Scientist: A glutamate sits among the greasy helical side chains at this site on a DUF86 domain-containing protein from an unclassified Rhizobium.

The target sequence is: MSEIDRLLDYLHRMQSAATQAIDFTRDLQPDAFERDTKTQMAVAMAFVLIGEAATRLSSRFPDFVADHPEIAWAKIRGMRDLIAHDYGELDMPVVWRTLKNELPVLIDLISQLHSRRMQGE

The starting nanobody, numbered sequentially along its chain, is: QVQLAESGGGLVQPGGSLRLSCSASGGISGFITVGWYRQAPGKQRELVASIILMSSGKTNYADSVKGRFTISRDNVEKRVYLEMNNLKPEDTAVYYCNAETFFNDYWGQGTQVTVSS

Structure prediction before any mutation:
């Protein structure tokens, strides 16, 4: 696997997990999500997967991370650690705000980066 | 778009007290951490106090303010407060509210605190 293929794979993992989290909650209202423990856990695992891919990407491609500060790499990595350590105290409105206000932006940013790298830019 | 608003700053004599307030459009719920930072002229912005909203409300303080400042939240009014007691001239700074989500930091415009004899 080439270095560019590995970079694109990590970006794809982040985007795929973010898309799954949105799909799991597409038809839910906030109060329904706060009562749905199973969907909450599925979303939390998707968040862990985003953070894990971001961690591997950051370790392997530090110059890429430095060149793209529009993505909050450190915070995304910290998200994984926080969920893994403190899930029982995780506030579901925090998860919901991330799903509705922040994951779509992340997906769009990843799509732009993926397209530029596929074009050799 | 999240907007944070600070209030409660002003001019106070050494030994005095102020209470800063931070609110967010749509309420303060949904943030992981809310904190107060300050920046004096010619200095870097530094953390003063923070409160973790996603847990039992654990707080953290800079050493320079421990025992004098208290951060707290009000879930009814959906605000975070910084009670500042026994103020000193070195506390003079612009104080900024910060709210953290998983992917972003949001900042207010700041409120001036001046401690002067």
């Amino acid at each position: 696997m080439s270095e560019i293929d590995r970079l694109l794979d990590y970006l794809h993992r982040m985007q795929s997990a973010a898309t799954q989290a949105i799909d799991f909650t597409r038809d839910l209202q906030p109060d329904a999500f706060e009562r749905d423990t199973k969907t909450q856990m599925a979303v939390a695992m998707a968040f862990v997967l985003i953070g894990e891919a971001a961690t591997r990407l950051s370790s392997r491609f530090p110059d890429f991370v430095a060149d793209h500060p529009e993505i909050a790499w450190a915070k995304i990595r910290g998200m994984r650690d926080l969920i893994a350590h403190d899930y029982g105290e995780l506030d579901m409105p925090v998860v919901w705000r991330t799903l509705k206000n922040e994951l779509p932006v992340l997906i769009d940013l990843i799509s732009q980066l993926h397209s530029r790298r596929m074009q050799g830019e | 778009q999240v907007q944070l608003a600070e209030s409660g700053g002003g001019l106070v004599q050494p030994g005095g007290s102020l209470r800063l307030s931070c609110s967010a459009s749509g309420g303060i719920s949904g943030f992981i951490t809310v904190g107060w930072y300050r920046q004096a002229p010619g200095k870097q912005r530094e953390l003063v106090a923070s409160i973790i909203l996603m847990s039992s409300g654990k707080t953290n303080y800079a050493d320079s303010v421990k025992g004098r400042f208290t951060i707290s939240r009000d879930n009814v009014e959906k605000r975070v407060y910084l009670e500042m007691n026994n103020l000193k001239p070195e506390d003079t700074a612009v104080y900024y509210c910060n709210a953290e989500t998983f992917f972003n930091d949001y900042w207010g415009q700041g409120t001036q605190v001046t401690v002067s004899s």

How do they meet?

Colleague: The binder's CDR3 lies against that glutamate, the target's E102, and its hydrophobic neighbours. CDR1 approaches the target's R97, and CDR2 the stretch from L82 to D91. All structures and outcomes here are computed, with no binding measured. Each mutant is compared with the reference, the best design so far.

Scientist: Does the F31Y, F102S mutant retain less affinity than the starting design?

Colleague: Yes, far less is predicted. The binder's F31 lay against the target's R97, while its F102 nestled among the target's F47, M79, I83, L90, V94 and T98. The mutant has no reliable placement. Losing a large ring from that hydrophobic patch is the likelier cause, though the substitutions aren't separated.

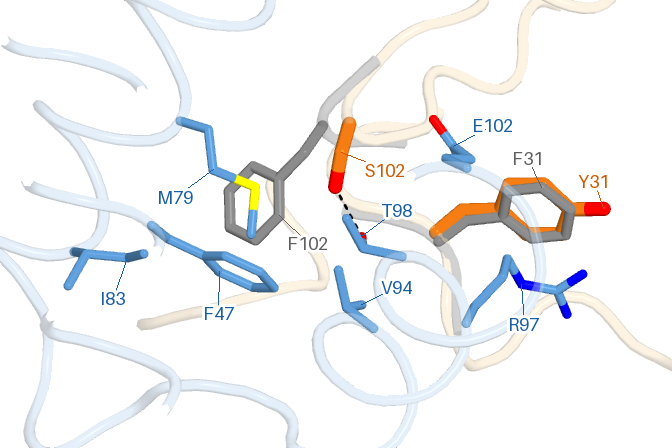
F102S and F31Y near the target's F47, M79 and R97, with old side chains gray, new ones orange and target residues blue. The close-ups each come from a single predicted structure, whose polar contacts are dashed; the text counts only contacts that most of the models share.

Scientist: Will the target be bound less tightly after F31W and M54L?

Colleague: Yes, less tightly, by prediction. The binder's F31 met the target's R97, and M54 in CDR2 met the target's L82, L90 and D91. The model can't place this mutant with confidence, so contacts don't reveal which substitution matters.

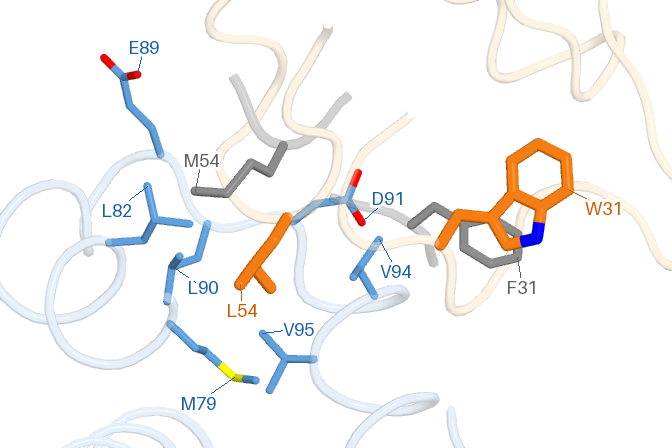
M54L and F31W, with the target's L82, L90 and D91.

Scientist: Does F103L make this a better binder?

Colleague: Yes, a far better one in the prediction. This CDR3 leucine keeps the target's I76, E102 and L106, gives up M79, T98 and L103, and adds V105. The pose shifts: the binder's F102 takes over the target's I76 and L103, and its I32 and M54 reach M79. M54 also gains a backbone hydrogen bond to the target's D91. The smaller side chain probably lets its neighbours settle, outweighing losses such as the salt bridge from the binder's E100 to K75. This becomes the reference.

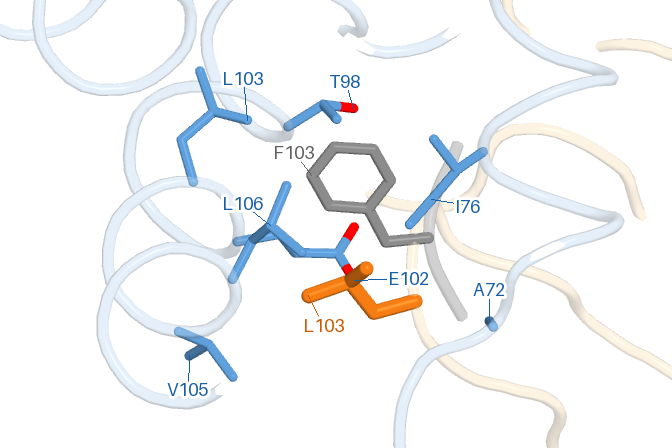
F103L, with the target's I76, E102, V105 and L106.

Scientist: Do T101I and F102I favour or disfavour binding?

Colleague: They strongly disfavour it, as modelled. The binder's T101 loses its hydrogen bond to the target's E102, since isoleucine has no hydroxyl. The binder's I102 touches M79, L82 and V94, but lacks the ring's reach to F47, I76 and L103 on the target. The pose shifts too. Either substitution could be costly, but both replacements of F102 are consistent with a need for the ring.

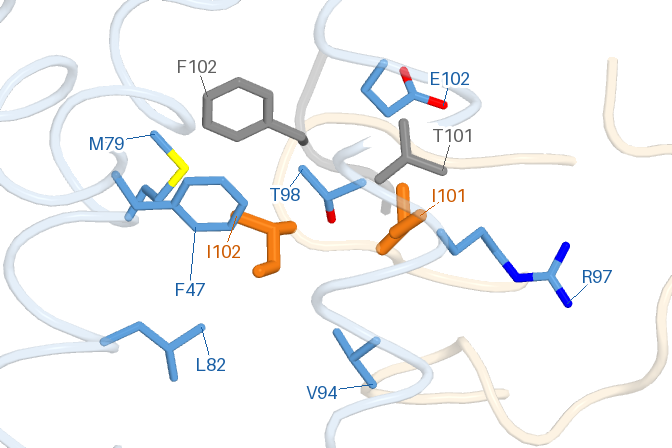
F102I and T101I, with the target's F47, M79, V94 and E102.

Scientist: Tighter or looser binding after I32N?

Colleague: Looser, the model says. I32 in CDR1 rested against the target's M79, whereas asparagine only grazes M79, V94 and T98. The binder's S55 also loses its hold on the target's D86. A polar amide seems a poor partner for this greasy surface.

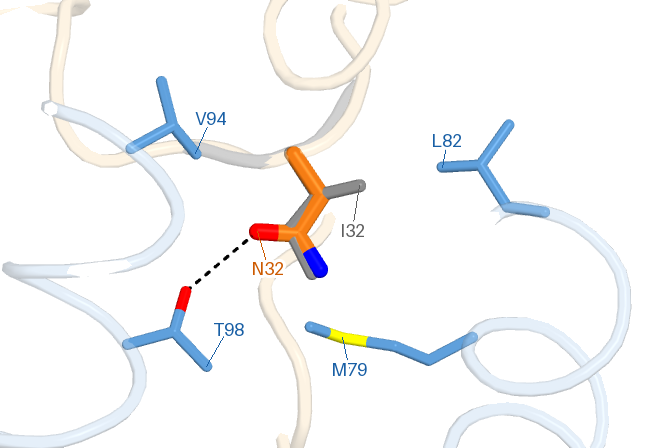
I32N, with the target's M79, V94 and T98.

Scientist: Does the L53S, S56D mutant retain less affinity than the reference?

Colleague: Yes, it is expected to retain less. In CDR2, S53 gains a hydrogen bond to the target's D91, which leucine only brushed. But S56 bonded to the backbone of the target's E89, and aspartate puts a negative charge beside that glutamate. The pose shifts, and the binder's I32 and M54 leave the target's M79. Repulsion is a plausible cause, though it isn't isolated.

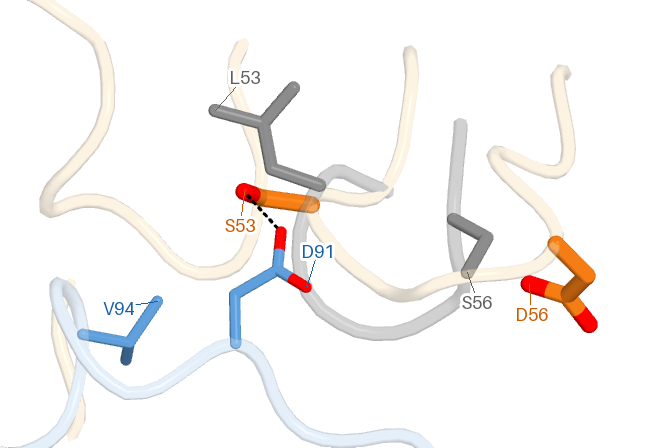
S56D and L53S, with the old binder laid onto the new pose and the target's D91 and V94 drawn.

Scientist: Will the target be held less tightly after K58I and N104L?

Colleague: Yes, the computed binding is weaker. K58 in CDR2 formed salt bridges with the target's D86 and E89, while isoleucine merely skims D86. Position 104 in CDR3 hardly meets the target with either residue. Removing a positive charge from an acidic patch is the likelier explanation.

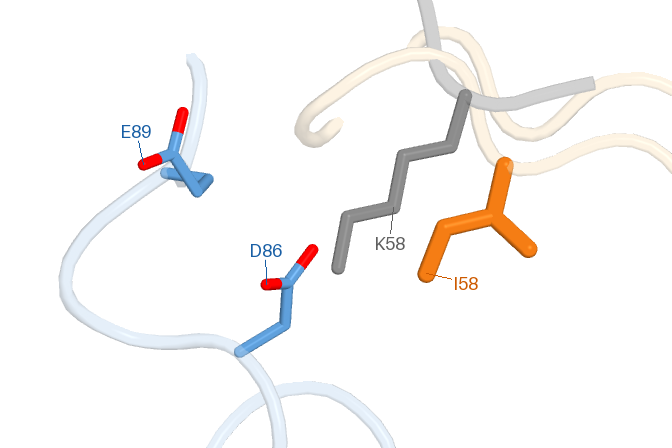
K58I, with the target's D86 and E89.

Scientist: Do S29D and M54W make it a better binder?

Colleague: No, a far worse one is predicted. In CDR1, D29 trades a backbone hydrogen bond to the target's R97 for a salt bridge. The binder's W54 keeps methionine's partners, adds the target's F47, I83 and L90, and hydrogen bonds to T98. Those gains don't explain the result. The binder's S55 does lose the target's D86, so the bulky ring may displace its loop.

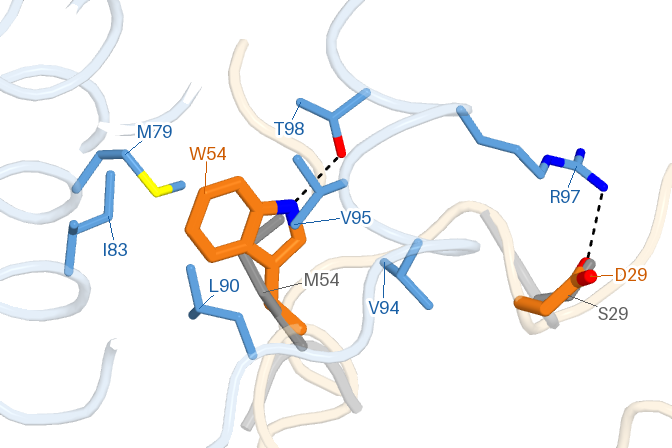
M54W and S29D, with the target's M79, I83, L90, R97 and T98.

Scientist: Does S55D favour or disfavour binding?

Colleague: It disfavours predicted binding. The binder's S55 sat against the target's D86 and hydrogen bonded to it. Aspartate replaces that hydroxyl with a carboxylate, and the neighbouring negative charges presumably repel.

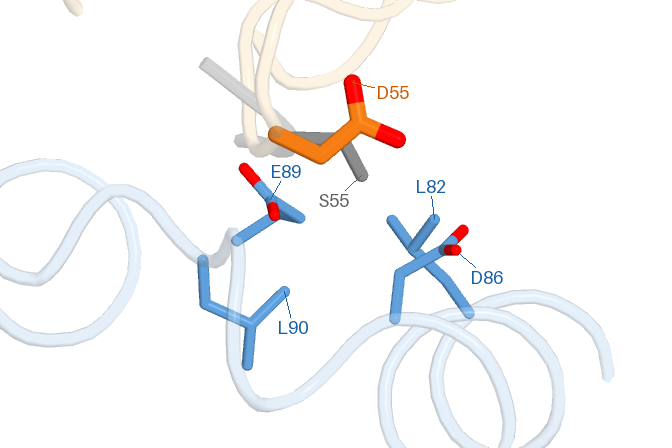
S55D, with the target's L82, D86 and E89.

Scientist: Tighter or looser after S29D and M54L?

Colleague: Tighter, as modelled, and this becomes the reference. The binder's D29 now leans against the target's R97, without a salt bridge. Its L54 keeps the target's M79, L82 and V94 and the backbone bond to D91, exchanging V95 for L90. The framework's R73 gains a salt bridge to D91, as it did in the S29D, M54W mutant. Only position 54 distinguishes those mutants, so leucine evidently suits it better than tryptophan. The gain over the previous reference can't be assigned to either substitution alone.

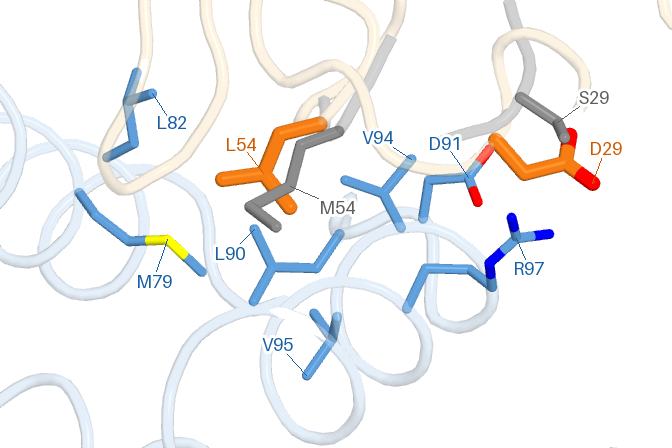
M54L and S29D, with the target's M79, L82, L90, D91 and R97.

Scientist: Does the V34M mutant retain less affinity?

Colleague: No, about the same is predicted. Neither residue at this CDR1 position has lasting contact with the target. A backbone bond from the binder's S56 to the target's E89 disappears at no evident cost. The reference stays.

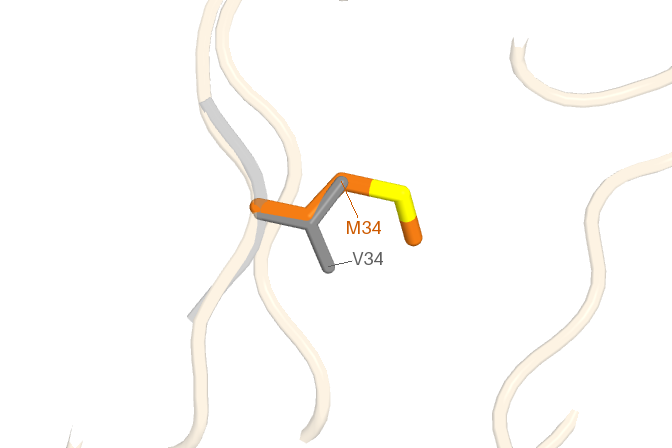
V34M, with no target residue close enough to draw.

Scientist: Will binding be less tight after D29N and L103I?

Colleague: Yes, much less tight in the model. The binder's N29 lacks the charge and only brushes the target's R97. Its I103 still touches the target's E102 and V105, but loses I76, L106 and the backbone bond to E102. Isoleucine branches nearer the backbone than leucine and may fit poorly here, though either substitution could contribute.

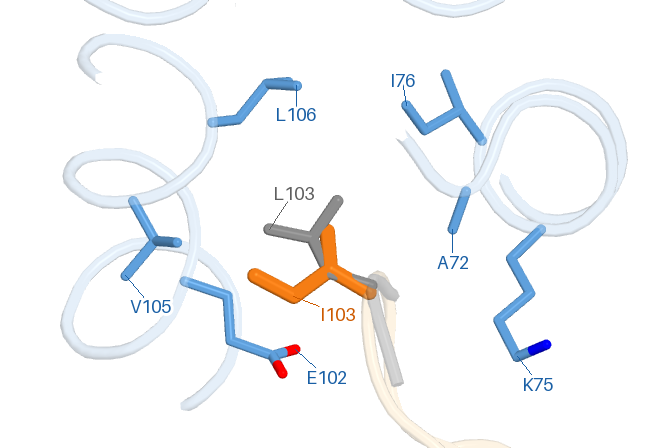
L103I, with the target's I76, E102, V105 and L106.

Scientist: Do V34M and L53I make a better binder?

Colleague: No, the prediction is essentially no different. The binder's position 34 stays clear of the target, and 53 only grazes the target's D91 and V94 with either side chain. A new contact between the binder's S55 and the target's E89 brings no clear benefit.

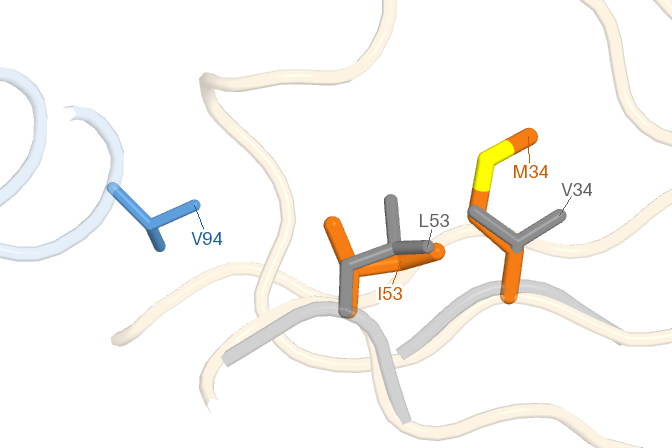
L53I and V34M, with the target's V94.

Scientist: Does L53I alone favour or disfavour binding?

Colleague: Neither, by prediction. Isoleucine makes the same glancing contact with the target's D91 and V94 as leucine, so branching probably matters little at this edge. The reference is unchanged.

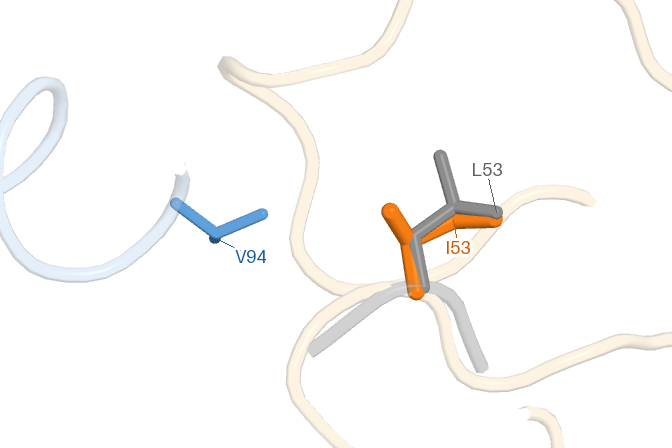
L53I, with the target's V94.

Scientist: Tighter or looser after G30Q and V34M?

Colleague: Tighter is predicted, and both are carried forward. Glycine in CDR1 scarcely reached the target's R97, whereas glutamine lies against it. The binder's D29 now forms a salt bridge with R97, and its T101 sits closer against the target's E102. M34 still makes no lasting contact, and V34M alone changed little, so G30Q probably supplies the gain.

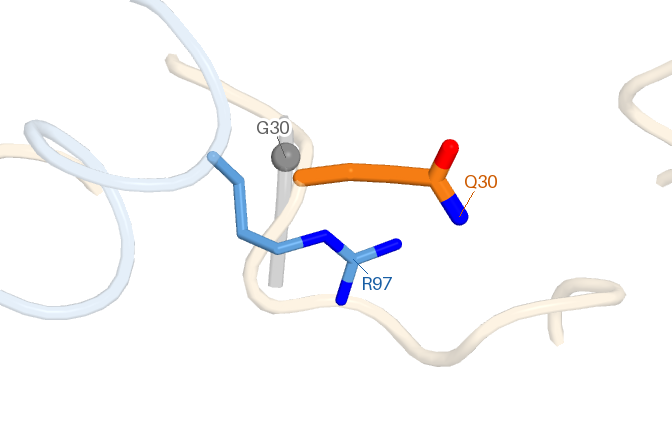
G30Q, with the target's R97.

Scientist: Does the G26N, L53I mutant retain less affinity?

Colleague: No, it is computed to retain about the same. Position 26 in CDR1 hydrogen bonds to the target's R97 through its backbone, which asparagine can do as well as glycine. The binder's I53 remains peripheral, and its T101 eases away from the target's E102. The reference stands.

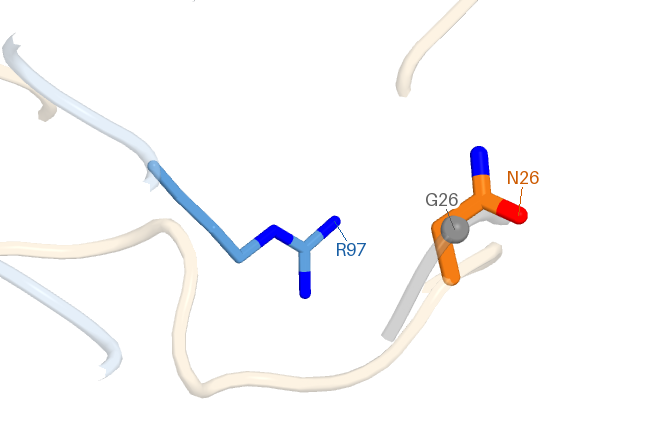
G26N, with the target's R97.

Scientist: Which design is best overall?

Colleague: The one carrying S29D, G30Q, V34M, M54L and F103L. It is predicted to bind far better than the start, with a confidently modelled interface.

Its sequence is: QVQLAESGGGLVQPGGSLRLSCSASGGIDQFITMGWYRQAPGKQRELVASIILLSSGKTNYADSVKGRFTISRDNVEKRVYLEMNNLKPEDTAVYYCNAETFLNDYWGQGTQVTVSS

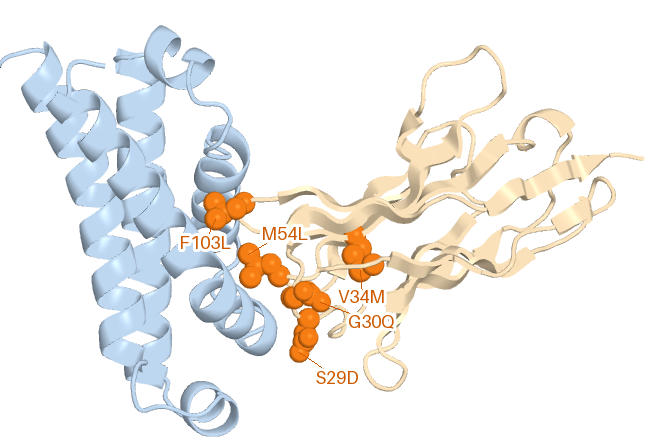
The whole final complex, with the target pale blue, the binder pale orange and side chains that differ from the start as orange spheres.

Scientist: So what does this target want from a binder?

Colleague: The predictions favour hydrophobic side chains of the right shape at the centre. That means phenylalanine at binder position 102 against the target's F47 and M79, leucine at 103 against I76 and L106, isoleucine at 32 against M79, and leucine at 54 against L82, L90 and V94.

Around that core, they favour complementary polar groups. The binder's D29 and Q30 meet the target's R97, T101 hydrogen bonds to E102, and E100 and D105 pair with K75. The target's acidic D86, E89 and D91 suit serines at binder positions 55 and 56 and the positive K58 and R73. Positions 26, 34 and 53 tolerate the mild changes tried.

The predictions argue against negative charge at 55 or 56, a polar residue at 32, tryptophan at 54 and the original phenylalanine at 103. Less certainly, since these substitutions came paired with others, they warn against losing the ring at 102 or the charge at 58, and against isoleucine at 103.